User: Here are a nanobody and its target, a bacterial Immunity protein 35 domain-containing protein.

Starting design: EVQLVESGGRLVRTGGSLRLSCAASGRTSSIDIMGWFRQAPGKEREVVAAIMRSSGRTWHADFVKGRFTISRDNAKNTVYLQMNSLKPEDTAVYYCAASEGPITKDPNANYWGQGTQVTVSS

Target: MVTRNQARHLVRSQLKGCTAEIGCEVEIIDSATLERPLGWVFFYQSREFLLTGNSSSRLAGNAPLIVNRHSGRISVTGTAEPVEEYIARYEASLASGAD

How does the design sit on the target?

Advisor: All three of its binding loops, the CDRs, take part. With each chain numbered sequentially, binder I33, A50, M52, W59, P102 and I103 gather around the target's helical stretch F49 to T52. Binder D32 and S54 hydrogen-bond to target S31 and D30 respectively, while binder R57 lies near the target's like-charged K16 and R47. These structures are computed models, and every binding outcome is a prediction drawn from them, not a measurement.

User: Call the best design so far the template. The first candidate is G101I in CDR3, where the glycine grazes target I29, S31 and L50. Does it weaken binding?

Advisor: Yes, it is predicted to. The candidate has no reliable placement on the target, so its contacts are unknown. Plausibly a branched side chain needs room that this spot lacks.

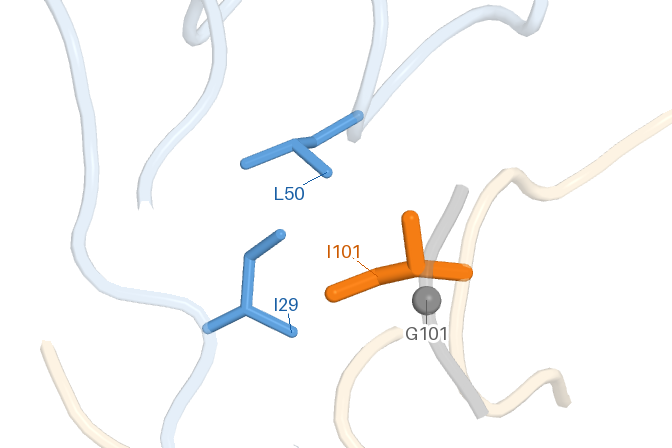
G101I beside target I29 and L50, with the old residue gray, the new one orange and target residues blue. In every panel, a dashed line is a polar contact in that particular model; the text counts only contacts that most of the models share.

User: Binder M52 rests against target E27 and L51, and binder E100 brushes target S31. Evaluate M52R with E100G: better binder, worse binder, or equivalent?

Advisor: A worse binder in the prediction, with no dependable bound arrangement. A charge beside the target's leucine or a floppier CDR3 could be responsible, but this pair cannot separate the two.

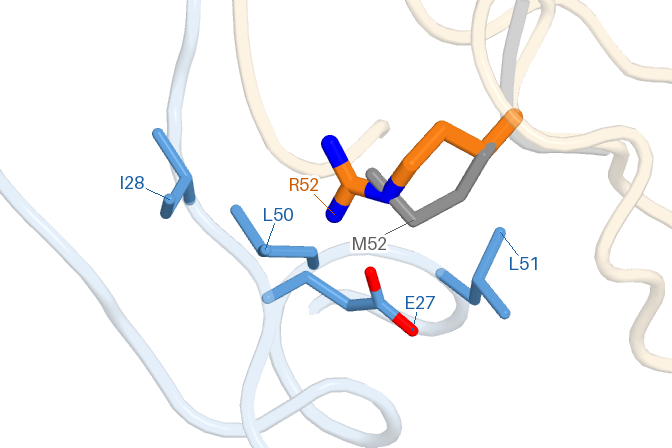
M52R overlaid on the template's pose, with target E27, I28, L50 and L51.

User: Binder D32 hydrogen-bonds to target S31. Binder I103 lies against target L51 and T52 and bonds backbone to backbone with L50 and G53. Does D32S with I103V strengthen binding?

Advisor: No, predicted binding gets weaker, and the docking is uncertain. Both mutations shorten a contacting side chain, so either might leave a gap.

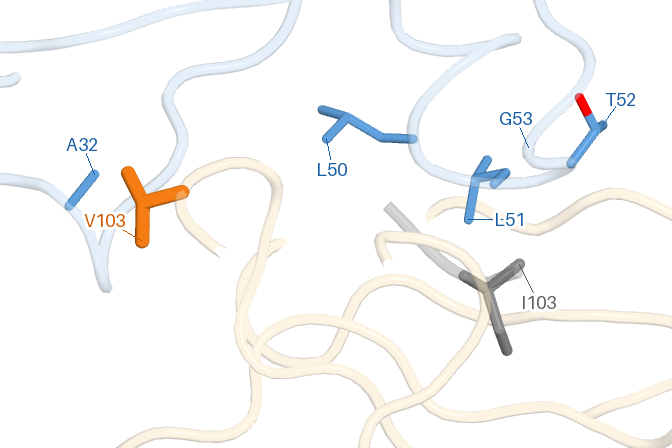
I103V overlaid on the template's pose, with target A32 and L50 to G53.

User: Binder P102 leans on target F49 and L50. Does P102Y weaken binding?

Advisor: No, modelled binding looks unaffected, and the template keeps its proline. Tyrosine meets the same two target residues, which suggests that either ring supplies enough nonpolar surface and the extra bulk adds little.

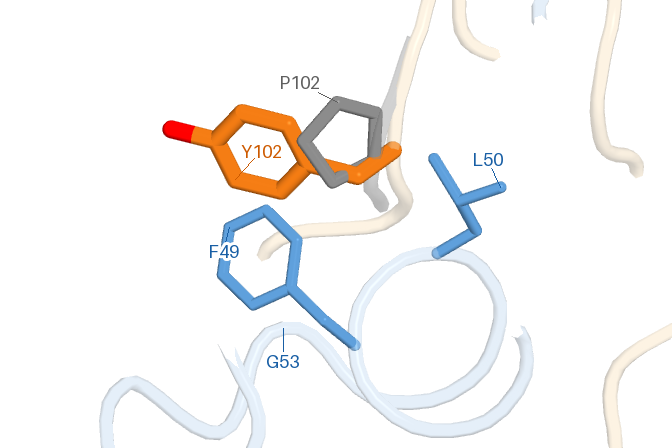
P102Y with target F49, L50 and G53.

User: Evaluate D32M with G101V, replacing the aspartate bonded to target S31 and the glycine near target I29, S31 and L50: better, worse, or equivalent?

Advisor: Worse by prediction, with no convincing complex. Methionine cannot reproduce aspartate's hydrogen bonds, and valine may crowd the glycine's spot, as isoleucine perhaps does. Either or both could matter.

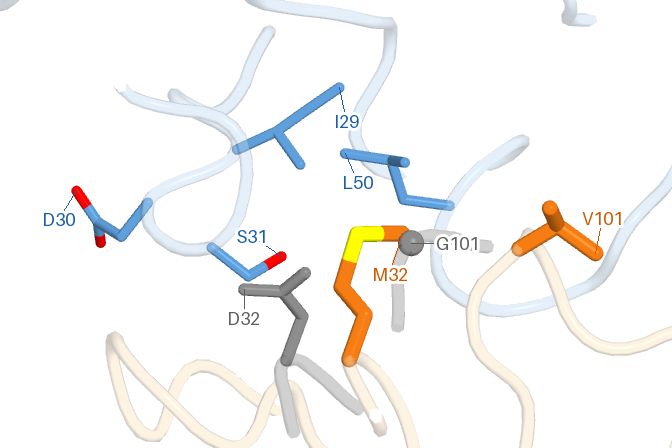
D32M and G101V with target I29, D30, S31 and L50.

User: Binder I51 in CDR2 makes only glancing contact with target L51. Does I51W strengthen binding?

Advisor: No, binding is expected to weaken, and the nanobody finds no clear seat. This position usually points into a nanobody's own core, so tryptophan may distort the support for its neighbours A50 and M52.

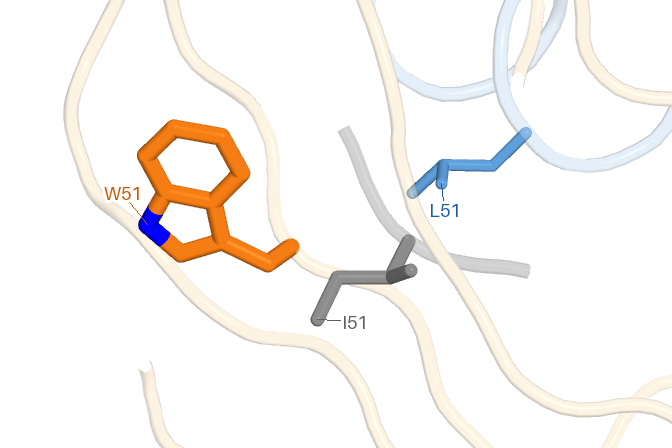
Binder mutation I51W with target L51.

User: Does M52R alone weaken binding, given that the methionine lies against target E27 and L51?

Advisor: Yes, the prediction is weaker even without E100G, and no trustworthy placement emerges. Arginine could in principle pair with target E27, but a nonpolar cover for target L51 seems more valuable.

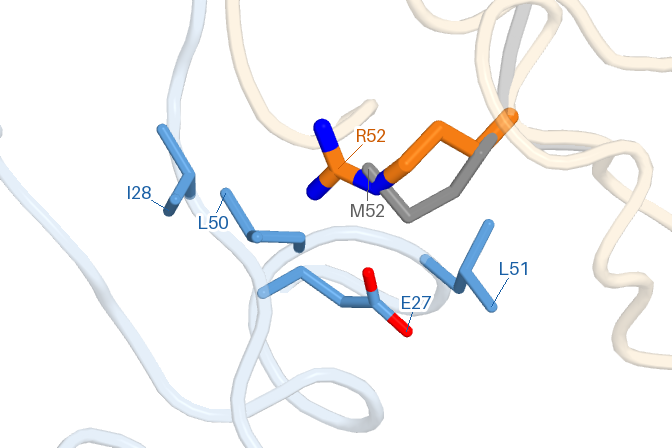
M52R superimposed on the template's pose, with target E27, I28, L50 and L51.

User: Evaluate D32S alone, where the aspartate bonds to both the backbone and side chain of target S31: better, worse, or equivalent?

Advisor: A worse binder, as computed, and its position on the target is unresolved. Serine can hydrogen-bond, but one short hydroxyl probably cannot stand in for a carboxylate's two accepting oxygens.

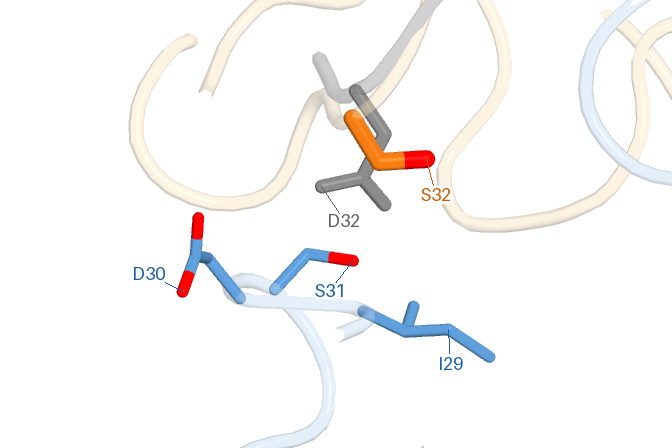
D32S with target I29, D30 and S31.

User: Binder E100 in CDR3 only skims target S31. Does E100R strengthen binding?

Advisor: Yes, it strengthens predicted binding, and E100R joins the template. Arginine also just skims target S31, while binder M52 gains contact with target L50. No new salt bridge explains the result, though a positive charge may better suit a target surface bearing E27 and D30.

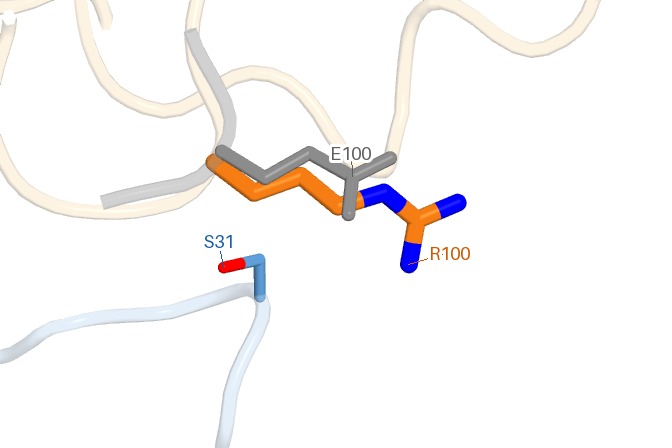
E100R with target S31.

User: In this template, binder I103 keeps its backbone bond to target L50 and its contact with L51 and T52, while binder N108 has no lasting target contact. Does I103V with N108E weaken binding?

Advisor: Yes, the predicted loss is large, with no credible docking. Valine may cover the helix less well, or the added negative charge may disturb CDR3. Both candidates carrying I103V have another mutation, so its own cost is unknown.

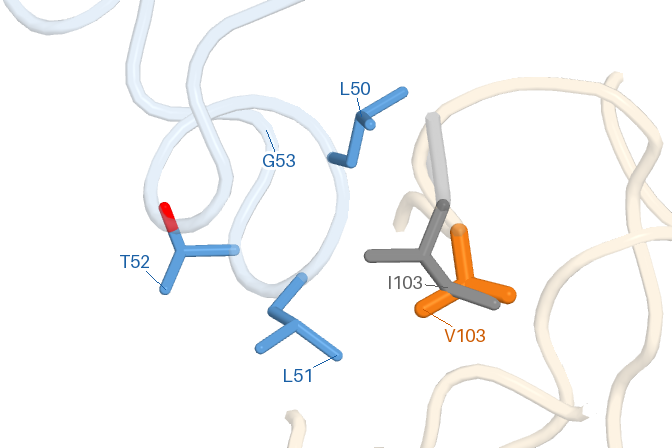
I103V with target L50, L51, T52 and G53.

User: Binder D32 now bonds to the backbones of target D30 and S31 and to the S31 side chain, close to D30's negative charge. Evaluate D32N: better, worse, or equivalent?

Advisor: Far worse in the prediction, without a settled pose. Asparagine removes the repulsion at nearly the same size, but swaps an accepting oxygen for a donor group. Backbone NH groups need acceptors, so the full carboxylate probably outweighs the cost of the nearby charge.

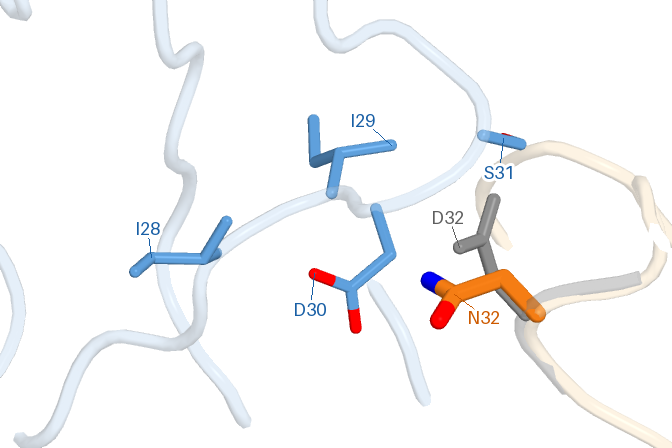
D32N with target I28, I29, D30 and S31.

User: Binder R57 presses against target R47, positive beside positive. Does R57E strengthen binding when paired with D32Y, which replaces the aspartate bonded to target D30 and S31?

Advisor: No, computed binding gets much weaker, and the complex is poorly defined. Losing aspartate is a likely cause, given the single mutations there. Any benefit or harm from R57E is hidden.

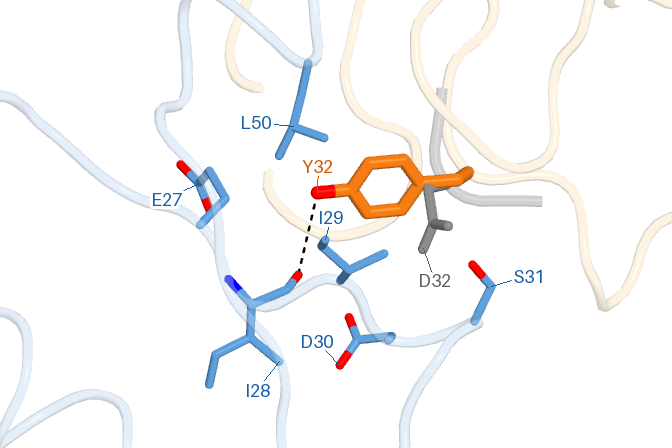
D32Y with target E27 to S31 and L50.

User: Does I103L weaken binding? The isoleucine sits against target L51 and T52, with a backbone bond to L50.

Advisor: Yes, by prediction it does. Leucine makes backbone bonds with target L50 and G53 but loses the packing against L51 and T52. The two side chains are isomers, so shape seems to count: isoleucine branches nearer the backbone and apparently fits this helix end better.

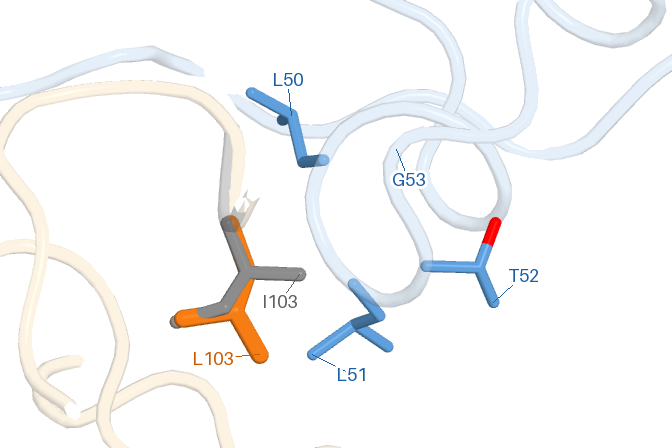
I103L with target L50, L51, T52 and G53.

User: Binder I33 in CDR1 nestles against target L50 and L51. Evaluate I33M: better, worse, or equivalent?

Advisor: A much worse binder as modelled, with no reliable fit to inspect. Methionine is also hydrophobic, but its longer, unbranched chain may not tuck into the space beside those leucines.

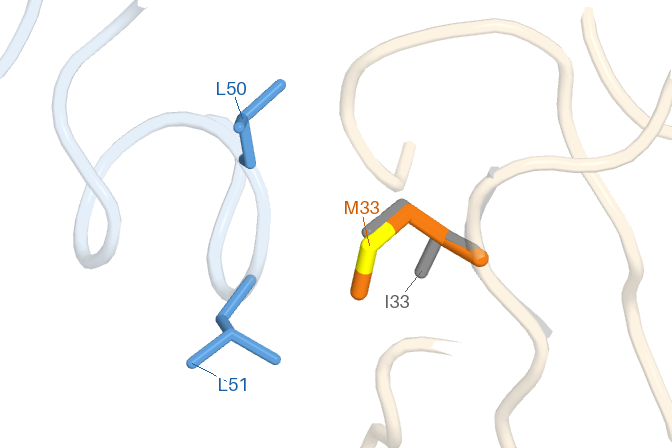
I33M with target L50 and L51.

User: In CDR2, binder R53 has no consistent target contact, and S55 just reaches target E27. Does R53M with S55N strengthen binding?

Advisor: Yes, binding is predicted to strengthen, and both mutations enter the template alongside E100R. Binder N55 hydrogen-bonds to target E27, while M53 still has no steady partner. Asparagine's longer reach is a plausible explanation, though a contribution from R53M cannot be excluded.

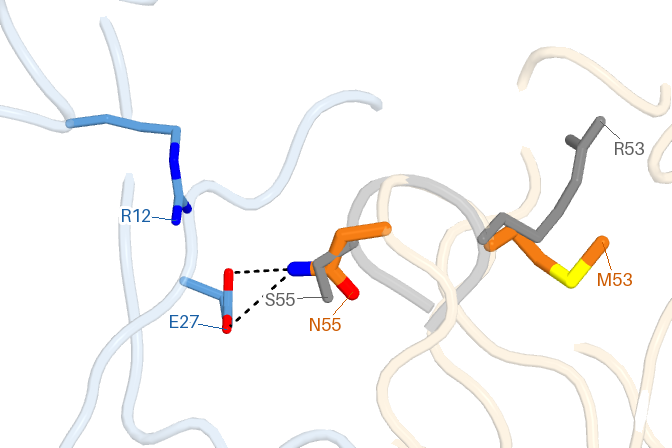
S55N and R53M with target R12 and E27.

User: Does I33V, which trims the isoleucine lying against target L50 and L51, weaken binding?

Advisor: No, it strengthens modelled binding, so the template takes I33V too. Valine keeps both leucine contacts with one carbon fewer. Taken with the methionine result, this suggests a tight space suited to a compact, branched side chain.

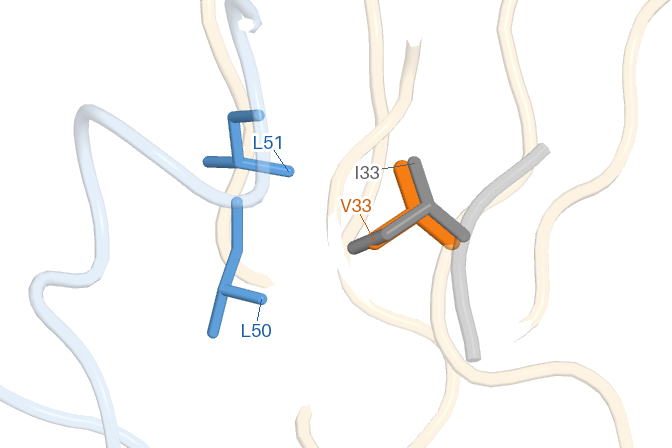
I33V with target L50 and L51.

User: Binder N55 hydrogen-bonds to target E27. Evaluate N55D: better, worse, or equivalent?

Advisor: Predicted to be worse. Aspartate gains a salt bridge with target R12, but places a negative charge beside target E27 and cannot donate the hydrogen bond. Those costs appear to exceed the gain.

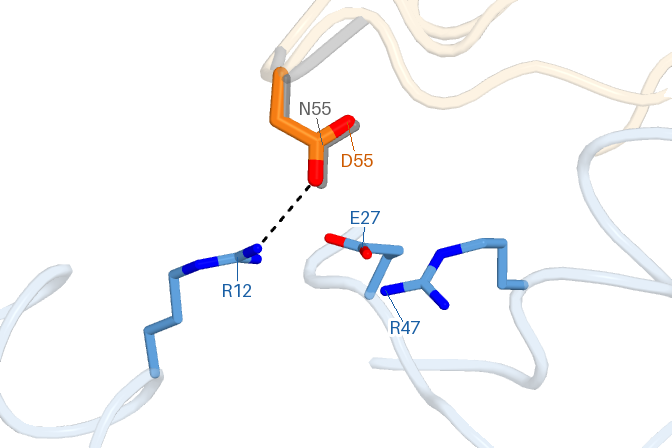
N55D with target R12, E27 and R47.

User: Binder S54 now lightly contacts target R8 and D30, and binder P102 still rests on target F49 and L50. Does S54T with P102F strengthen binding?

Advisor: No, expected binding falls sharply. Both new residues keep their predecessors' partners, although binder D32 loses its packing against target I29. The contacts hardly explain so large a drop. The tolerance for P102Y casts some suspicion on S54T, but that comes from a different template, and neither mutation is isolated here.

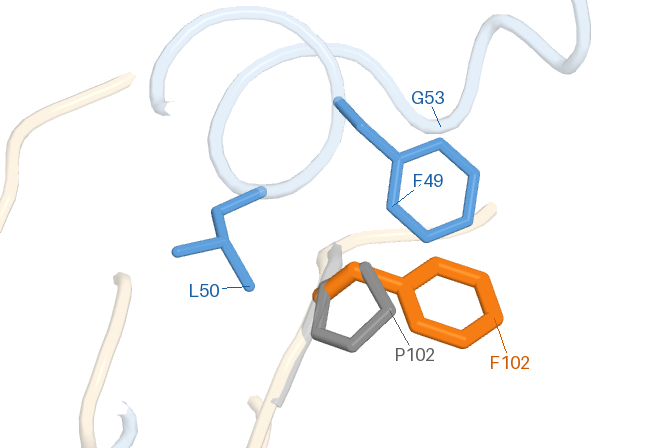
P102F with target F49, L50 and G53.

User: Does I103G weaken binding? It removes the side chain that meets target L51 and T52, at the residue whose backbone bonds to target L50.

Advisor: Yes, severely in the prediction, leaving no well-defined complex. Glycine offers no side chain for packing, and its flexibility probably makes the backbone bond harder to hold.

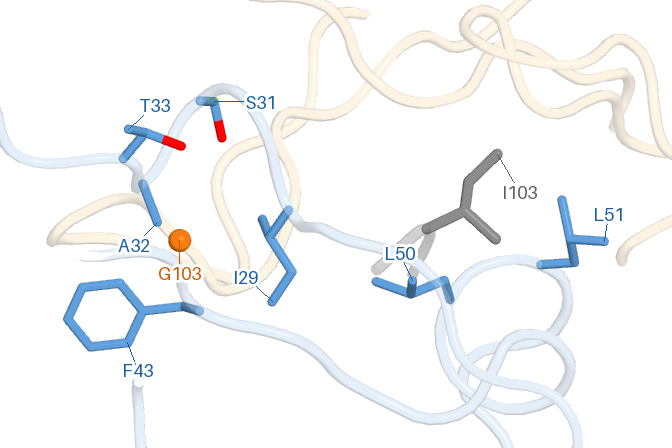
I103G overlaid on the template's pose, with target residues including I29, S31, F43, L50 and L51.

User: Which design is best overall?

Advisor: The template carrying I33V, R53M, S55N and E100R. It is predicted to bind far better than the start, with a confidently modelled interface.

Final design: EVQLVESGGRLVRTGGSLRLSCAASGRTSSIDVMGWFRQAPGKEREVVAAIMMSNGRTWHADFVKGRFTISRDNAKNTVYLQMNSLKPEDTAVYYCAASRGPITKDPNANYWGQGTQVTVSS

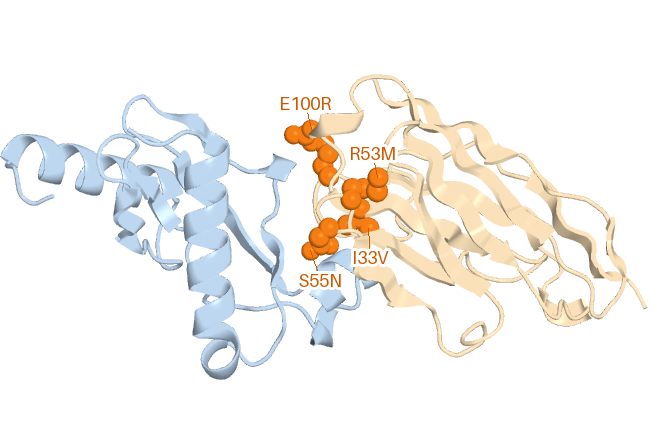
The whole final complex, with the target pale blue, the binder pale orange and side chains that differ from the start as orange spheres.

User: What does this target want from a binder?

Advisor: The predictions favor a closely fitted nonpolar surface around target L50 and L51. On the binder, that means compact valine at 33, methionine over arginine at 52, and isoleucine at 103, whose backbone also bonds to the target. Binder A50 and W59 complete the patch, though no candidate varies them, and proline or tyrosine can serve at 102.

Among the polar positions, they favor aspartate at binder 32 to accept hydrogen bonds from target D30 and S31, and arginine over glutamate at binder 100. A neutral donor, asparagine, is favored at binder 55 facing target E27, seen here together with binder M53.

They disfavor replacing binder D32, even with asparagine, as well as adding bulk at binder 51 or 101, lengthening 33, putting leucine or glycine at 103, placing an acid at 55, and combining S54T with P102F. At this site, exact shape and the matching of donors to acceptors appear to matter more than broad chemical similarity.